The target is the Ragulator complex protein LAMTOR5 homolog from Dictyostelia, and the binder is a nanobody of 118 residues.

Target sequence: MDKQLADTFTQLSQQNGVVGYCCVDESGLCLKAHGNKQSSNAGFYKSLLDKSKFLTQSGEPANIVIETDTANIFIQQNDKITLSVSKLP

Starting binder: QGQLVESGGGLVQPGGSLRLSCADAGDFFVLNPMAWYRQAPGKERELVANIHILGSTKYADFVKGRFTISRDNAKSTLYLQMNSLKPEDTAMYYCARGDFLGAGRRYWGQGTRVTVSA

A model of the two together, with the target as the first chain:
Amino acid sequence: MDKQLADTFTQLSQQNGVVGYCCVDESGLCLKAHGNKQSSNAGFYKSLLDKSKFLTQSGEPANIVIETDTANIFIQQNDKITLSVSKLP
Amino acid sequence: QGQLVESGGGLVQPGGSLRLSCADAGDFFVLNPMAWYRQAPGKERELVANIHILGSTKYADFVKGRFTISRDNAKSTLYLQMNSLKPEDTAMYYCARGDFLGAGRRYWGQGTRVTVSA
């Protein structure tokens, strides 16, 4: 794992209110899952972003927020990497 | 929303160096892409560099390896190390934060002035 990525994951786990994250590569493979996230869900996060491209005028993936009673789930893509972060509301 | 506060600007001779800092008092720093822009008098604001949440960076062509953007997520701080400064780098430098939840809304700091002159 890239040291820069590993440092970023460490800092995410230390952010106030973060209860989990999942990082997914360009093929849909889970690079890291932490907290309330399971690696088996990696494909769902990537699929959501991939399909969101059909909804944007630019053809770029959207930033997605899923609000639940227990957490807000933030899903975004940068340089082919999909990141899902769950934070307390 | 939190405030962006730039610092580190000043007067420097050609060939000199400065490090700009941008403190983000807001929540969610680690989730937001960050950028530096600059604006010289009478000119349009232009991108200098940006950095995404996982550390990917892009630079304007005029930078030519002289500047380095970085971020410290633990301190919620964005940096711009500027080396080999030239008079044409004289401008007001602005920190900018994308708002992940705000769908394209961008927040700006007040700017810090950089003057490169003999």
């Amino acid at each position: 794992m890239d040291k820069q990525l590993a440092d970023t994951f460490t800092q995410l786990s230390q952010q106030n209110g973060v209860v989990g994250y999942c990082c997914v590569d360009e093929s849909g493979l889970c690079l890291k899952a932490h907290g309330n996230k399971q690696s088996s869900n990696a494909g769902f996060y990537k699929s959501l972003l991939d399909k969101s491209k059909f909804l944007t005028q630019s053809g770029e993936p959207a930033n997605i927020v899923i609000e639940t009673d227990t957490a807000n789930i933030f899903i975004q893509q940068n340089d082919k990497i999909t990141l899902s972060v769950s934070k307390l509301p | 929303q939190g405030q962006l506060v730039e610092s580190g600007g000043g007067l420097v001779q050609p060939g000199g160096s400065l490090r700009l800092s941008c403190a983000d008092a807001g929540d969610f720093f680690v989730l937001n892409p960050m950028a530096w822009y600059r604006q010289a008098p009478g000119k349009e604001r232009e991108l200098v560099a940006n950095i995404h949440i996982l550390g990917s960076t892009k630079y304007a062509d005029f930078v030519k390896g002289r500047f380095t953007i970085s971020r410290d997520n633990a301190k919620s701080t964005l940096y711009l190390q500027m080396n080999s400064l030239k008079p044409e780098d004289t401008a007001m430098y602005y920190c900018a934060r994308g708002d992940f939840l705000g769908a394209g809304r961008r927040y700006w700091g007040q700017g810090t002035r950089v003057t490169v002159s003999a």

The site spans a helix running through target Gln4, Thr8 and Leu12, strands bearing Phe74, Gln76, Asn78, Leu83 and Val85, and nearby loops. Numbering is sequential along each chain and follows no antibody scheme. All structures and binding outcomes here are computed, and none is measured. Each round alters the working design, the best variant so far. At first this is the starting binder, which has no reliable placement on the target.

Round 1 changes Ala103 to Pro in the binder's CDR3 loop, and the target is predicted to find it an essentially unchanged partner. Neither version settles into a dependable pose, so there are no contacts to interpret. Alanine stays.

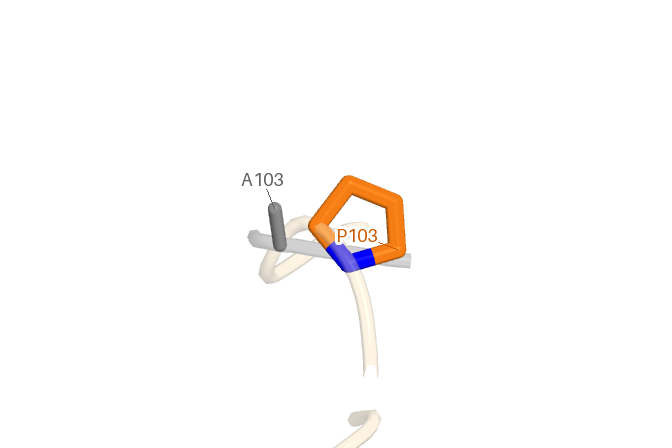
Ala103 to Pro, with the old binder overlaid on the new pose, the old side chain gray and the new orange; target residues, blue in close-ups, are too distant to appear here. In every panel, a dashed line is a polar contact in that particular model; the text goes by what most predictions agree on, which may be fewer bonds.

After Leu101 to Met in round 2, the binder likely binds as before. This CDR3 methionine rests against target Phe74 and Val85, but reaching that nonpolar patch with a flexible chain brings no clear advantage. The change is dropped.

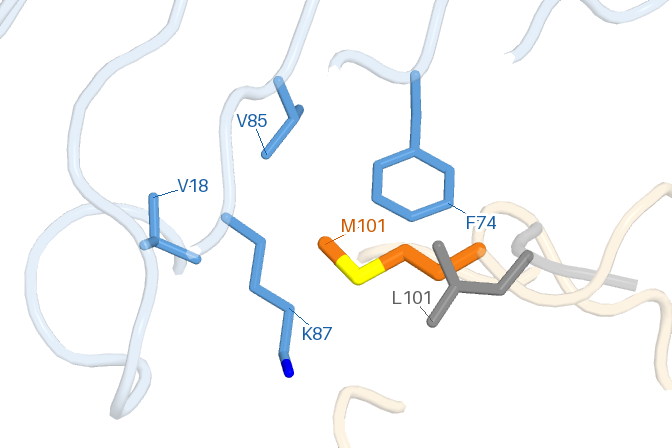
Leu101 to Met, with the old binder overlaid on the new pose, near target Val18, Phe74, Val85 and Lys87.

Carrying both Leu54 to Phe and Leu101 to Phe in round 3, the modelled complex appears more stable than that of the working design. In CDR2, Phe54 lies against target Leu5, Asn78, Asp79, Ile81 and Leu83, while binder Phe101 meets target Phe74, Val85 and Lys87. Both rings cover nonpolar surface, and this round cannot divide the credit between them. Both are carried forward.

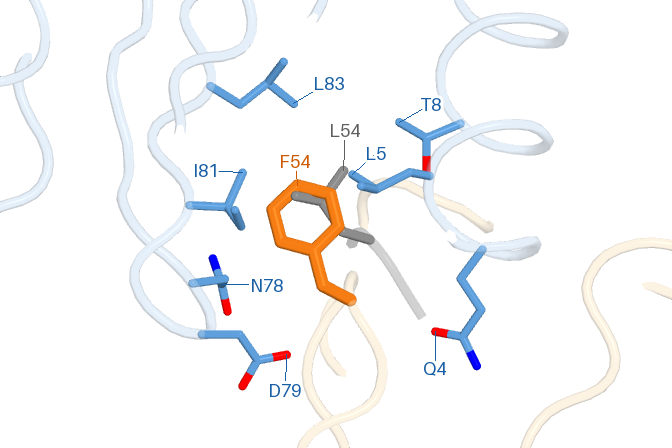
Leu54 to Phe among target Leu5, Asn78, Asp79, Ile81 and Leu83.

Round 4 tests Phe28 to Asn in CDR1, which shows about the same predicted affinity as the working design. The ring's contacts with target Gln15 and Val18 give way to hydrogen bonds with Gln11 and Gln15. Binder Leu31 also gains contact with target Gln11, and binder Phe101 with Gln15. The trade seems even, and Phe28 stays.

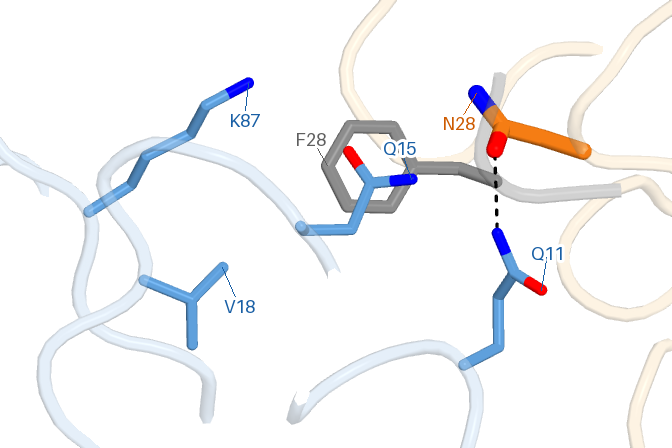
Phe28 to Asn beside target Gln11, Gln15, Val18 and Lys87.

Modelling Ser56 to Asn in round 5 suggests unchanged binding. Either CDR2 side chain touches target Asp79 and hydrogen-bonds to it, which may explain the tie. A backbone bond to Asp79 disappears, as does the contact of binder Phe54 with target Leu83, at no evident cost. Serine is retained.

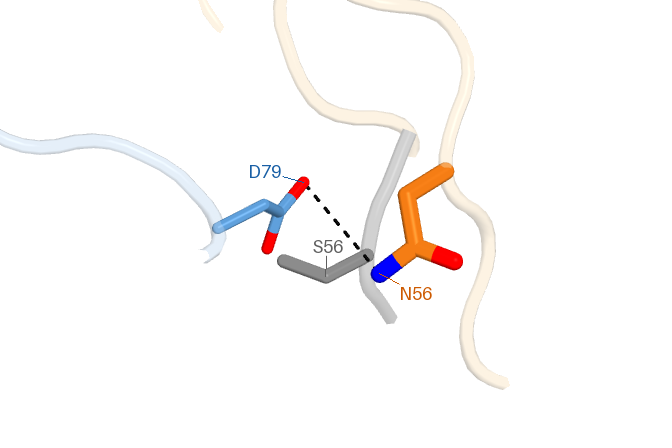
Ser56 to Asn next to target Asp79.

Round 6 sets Phe28 to Arg against the working design, and the prediction is a tie. Arginine keeps contact with target Gln15, loses Val18 and brings its positive charge near Lys87. Elsewhere, binder Leu31 gains target Gln11 and Gln15, while binder Ile53 exchanges contact with Asn78 for a backbone hydrogen bond to Thr8. These gains may offset the repulsion, but the change is not kept.

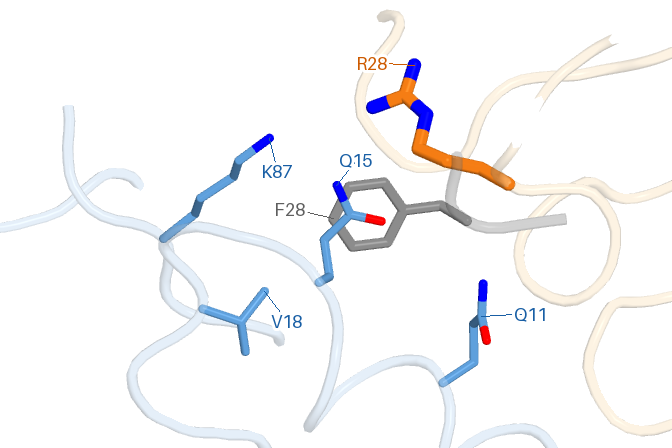
Phe28 to Arg near target Gln11, Gln15, Val18 and Lys87.

If Ile53 to Thr is built into CDR2, as in round 7, the target is expected to hold the binder about as well as before. Contact with target Asn78 is lost, and the threonine's backbone hydrogen-bonds to Gln4. The larger nonpolar side chain seems dispensable, although the working design retains it.

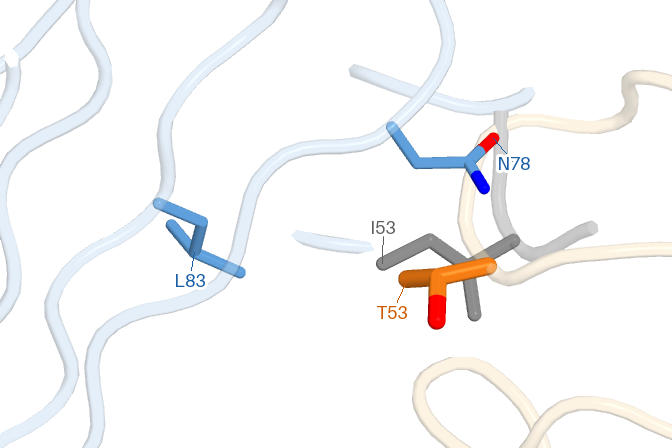
Ile53 to Thr beside target Asn78 and Leu83.

After Ile53 to Asn in round 8, predicted binding stays level. Asparagine touches and hydrogen-bonds to target Asn78, and its backbone bonds to Gln4. New hydrogen bonds need not be a net gain, since polar groups give up bonds with water to form them. Ile53 remains.

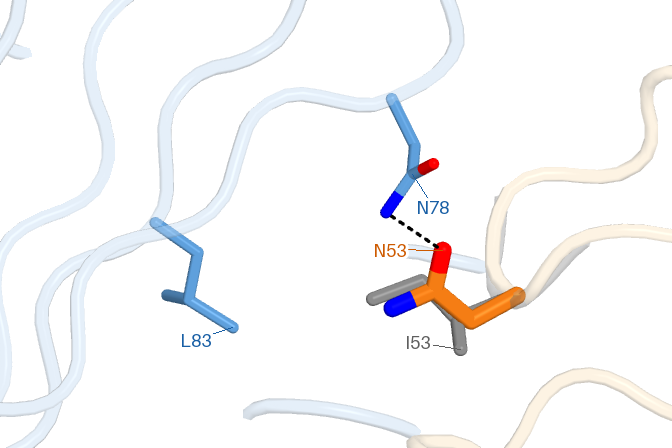
Ile53 to Asn beside target Asn78 and Leu83.

With Phe54 to Lys in round 9, the computed complex appears far less stable than that of the working design. Phenylalanine sits among target Leu5, Ile81 and Leu83, whereas the lysine variant cannot be placed with confidence. Burying a charge in these greasy surroundings is probably too costly, even with target Asp79 nearby. The change is rejected.

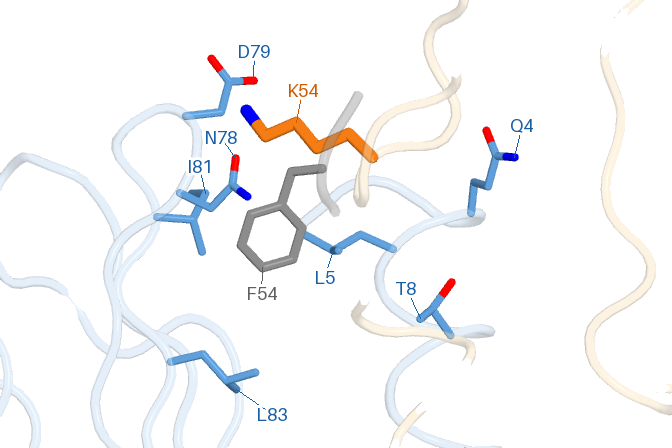
Phe54 to Lys with target Leu5, Asn78, Asp79, Ile81 and Leu83.

Round 10 tries Ala103 to Pro on the current working design, and the binder shows a gain in predicted affinity. Alanine makes no lasting contact, while proline reaches target Asn63 and Val65 and may also stiffen CDR3. The same change is neutral in round 1, which suggests that it helps only once the binder is well seated. Pro103 is carried forward.

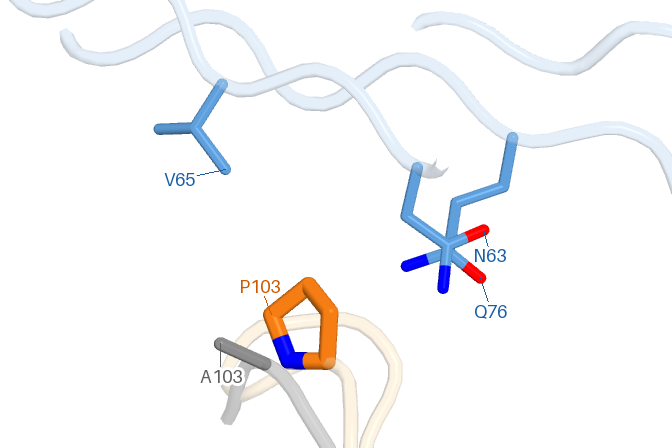
Ala103 to Pro near target Asn63, Val65 and Gln76.

The calculation for Val30 to Ile in round 11 suggests unchanged binding. This CDR1 residue already lies along the target helix at Thr8 and Gln11, and the extra carbon extends its reach to Asp7. A nonpolar group probably gains little from touching a charged residue. Valine stays.

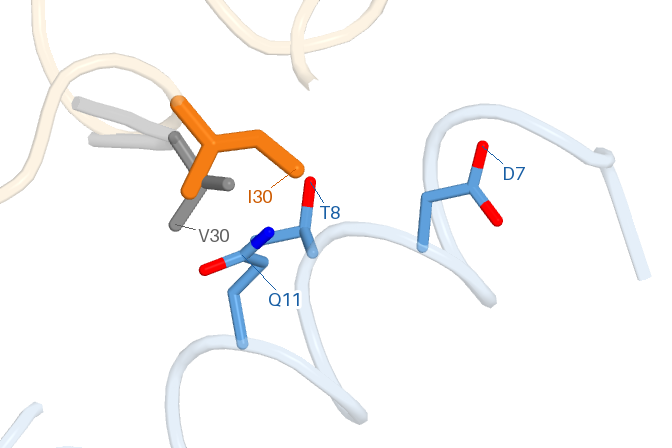
Val30 to Ile against target Asp7, Thr8 and Gln11.

Round 12 compares Phe101 to Ile with the working design, and predicted binding is worse. Isoleucine still touches target Phe74 and Lys87 but misses Val85, and binder Pro103 loses target Asn63. A broad aromatic ring seems to span this patch better than a shorter, branched chain. Phe101 is retained.

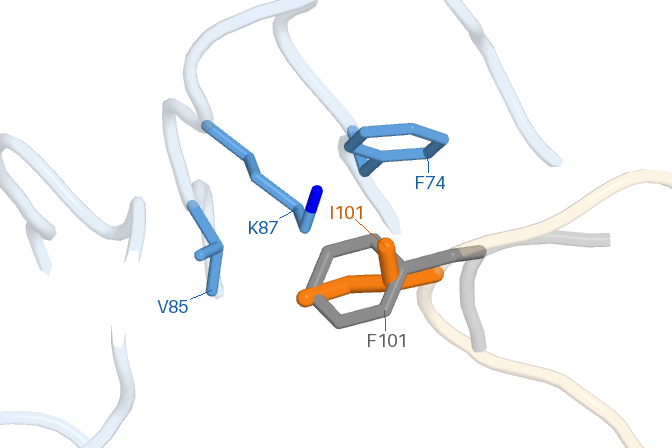
Phe101 to Ile facing target Phe74, Val85 and Lys87.

When round 13 introduces Phe54 to Leu, the target is predicted to find the binder a tighter partner. At this stage phenylalanine touches target Leu5, Asn78 and Ile81, and leucine exchanges Leu5 for Leu83. Binder Leu31 gains contact with target Gln11, while binder His52 and the Ile53 backbone gain hydrogen bonds to target Gln76 and Thr8, respectively. Bonds from binder Ser56 to target Asp79 and from the binder's Phe100 backbone to Gln76 are lost.

The smaller nonpolar residue may let CDR2 settle more favorably, and it is kept. Since leucine is the starting residue, the gain in round 3 probably comes from Phe101, although the backgrounds differ.

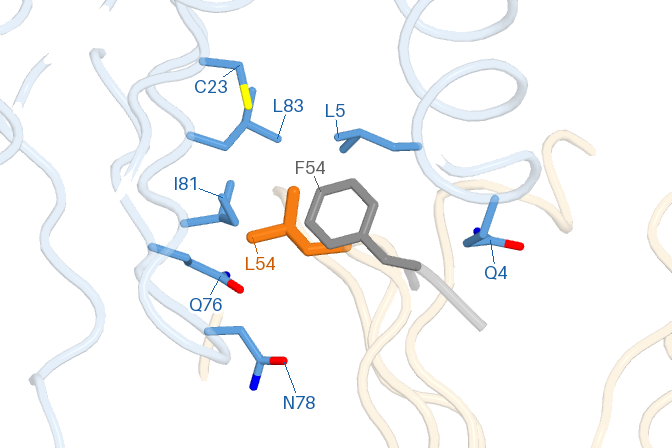
Phe54 to Leu among target Leu5, Gln76, Asn78, Ile81 and Leu83.

After Ser56 to Gly in round 14, the binder is expected to bind more tightly. Serine by now hydrogen-bonds to target Asn78, and glycine bonds to the same residue through its backbone. The contacts alone do not explain the gain, but glycine allows backbone angles that may ease the turn in CDR2. Gly56 joins the working design.

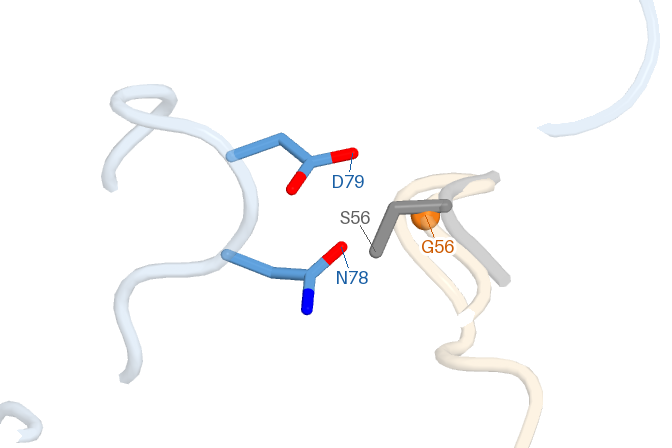
Ser56 to Gly near target Asn78 and Asp79.

Carrying His52 to Gly and Gly56 to Ser in round 15, the modelled complex appears far less stable. Position 52 of CDR2 loses its hydrogen bond to target Gln76 and its contact with Asn78, while position 56 bonds to Asp79 instead of Asn78. Neighboring CDR2 contacts rearrange, and binder Val30 and Leu31 lose target Asp7 and Gln11, respectively. Serine undoes the previous gain, and the size of the drop suggests that histidine matters too, though its removal is not tested alone. Neither change is kept.

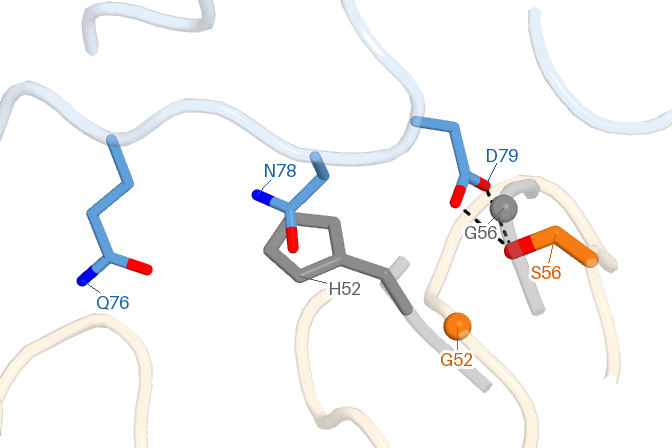
His52 to Gly and Gly56 to Ser with target Gln76, Asn78 and Asp79.

In round 16, the binder with Gly56 to Tyr shows a large loss of predicted affinity relative to the working design. The ring touches target Asp79 and Ile81, but the backbone bond to Asn78 is gone. Binder His52 switches its hydrogen bond from target Gln76 to Asn78, the binder's Phe100 backbone picks up Gln76, and CDR1 loses contacts with target Asp7 and Gln11. The bulky ring probably shifts the loops out of their better fit. Glycine stays.

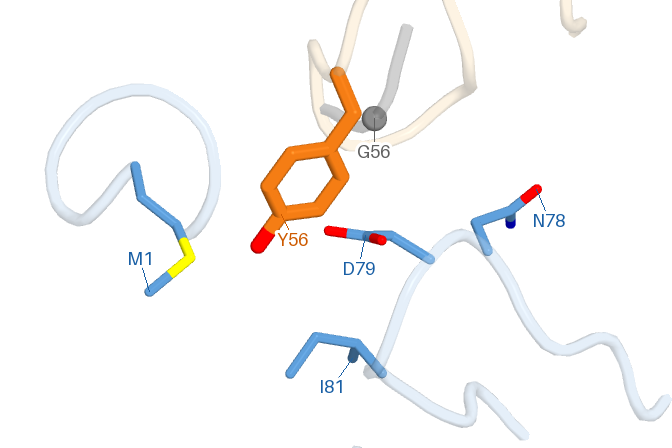
Gly56 to Tyr beside target Met1, Asn78, Asp79 and Ile81.

Modelling Pro103 to Asn in round 17 suggests poorer binding. Proline now rests on target Asn63, Val65 and Phe74, whereas asparagine finds no steady partner. A new contact between binder Phe28 and target Gln14 does not compensate. Like alanine, asparagine presumably lacks the rigid nonpolar ring that suits this surface. Proline is retained.

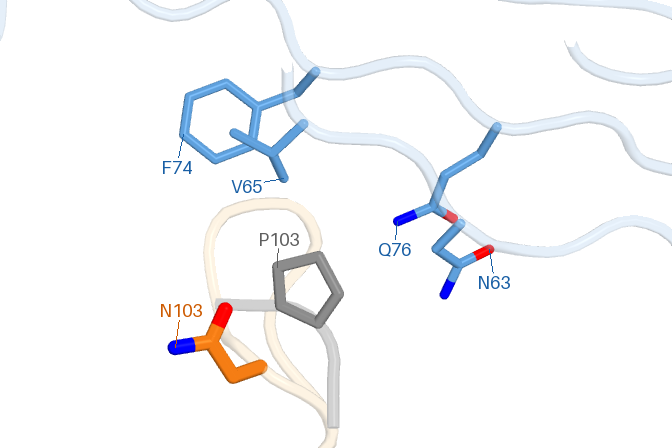
Pro103 to Asn near target Asn63, Val65, Phe74 and Gln76.

The best design in the series is that of round 14, which differs from the start by Ser56 to Gly, Leu101 to Phe and Ala103 to Pro. It is predicted to bind far better than the start, and its interface is modelled with confidence.

Final binder: QGQLVESGGGLVQPGGSLRLSCADAGDFFVLNPMAWYRQAPGKERELVANIHILGGTKYADFVKGRFTISRDNAKSTLYLQMNSLKPEDTAMYYCARGDFFGPGRRYWGQGTRVTVSA

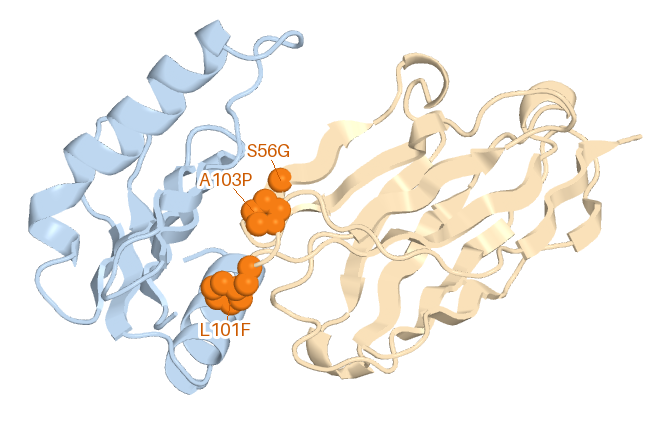
The whole final complex, with the target pale blue, the binder pale orange and the side chains that differ from the start as orange spheres.

The predictions favor a binder that covers the target's strands with well-fitted nonpolar side chains. In CDR3, this means an aromatic ring at 101 against target Phe74, Val85 and Lys87, and proline at 103 against Asn63, Val65 and Phe74. In CDR2, it means leucine rather than phenylalanine at 54, among target Leu5, Ile81 and Leu83. These are supported by glycine at binder position 56 and probably histidine at 52, which hydrogen-bond to target Asn78 and Gln76, respectively.

Several binder residues make contact but are never varied, so their worth is untested. Phe100 lies on the strands, Leu31 lies on the helix, Lys58 forms a salt bridge with target Glu60, and framework Asn73 hydrogen-bonds to target Gln4 and Asp7. Binder positions 28, 30 and 53 tolerate the substitutions tried. The predictions argue against lysine at 54, a bulky ring at 56, isoleucine in place of the ring at 101, losing proline at 103, and removing His52 while restoring Ser56.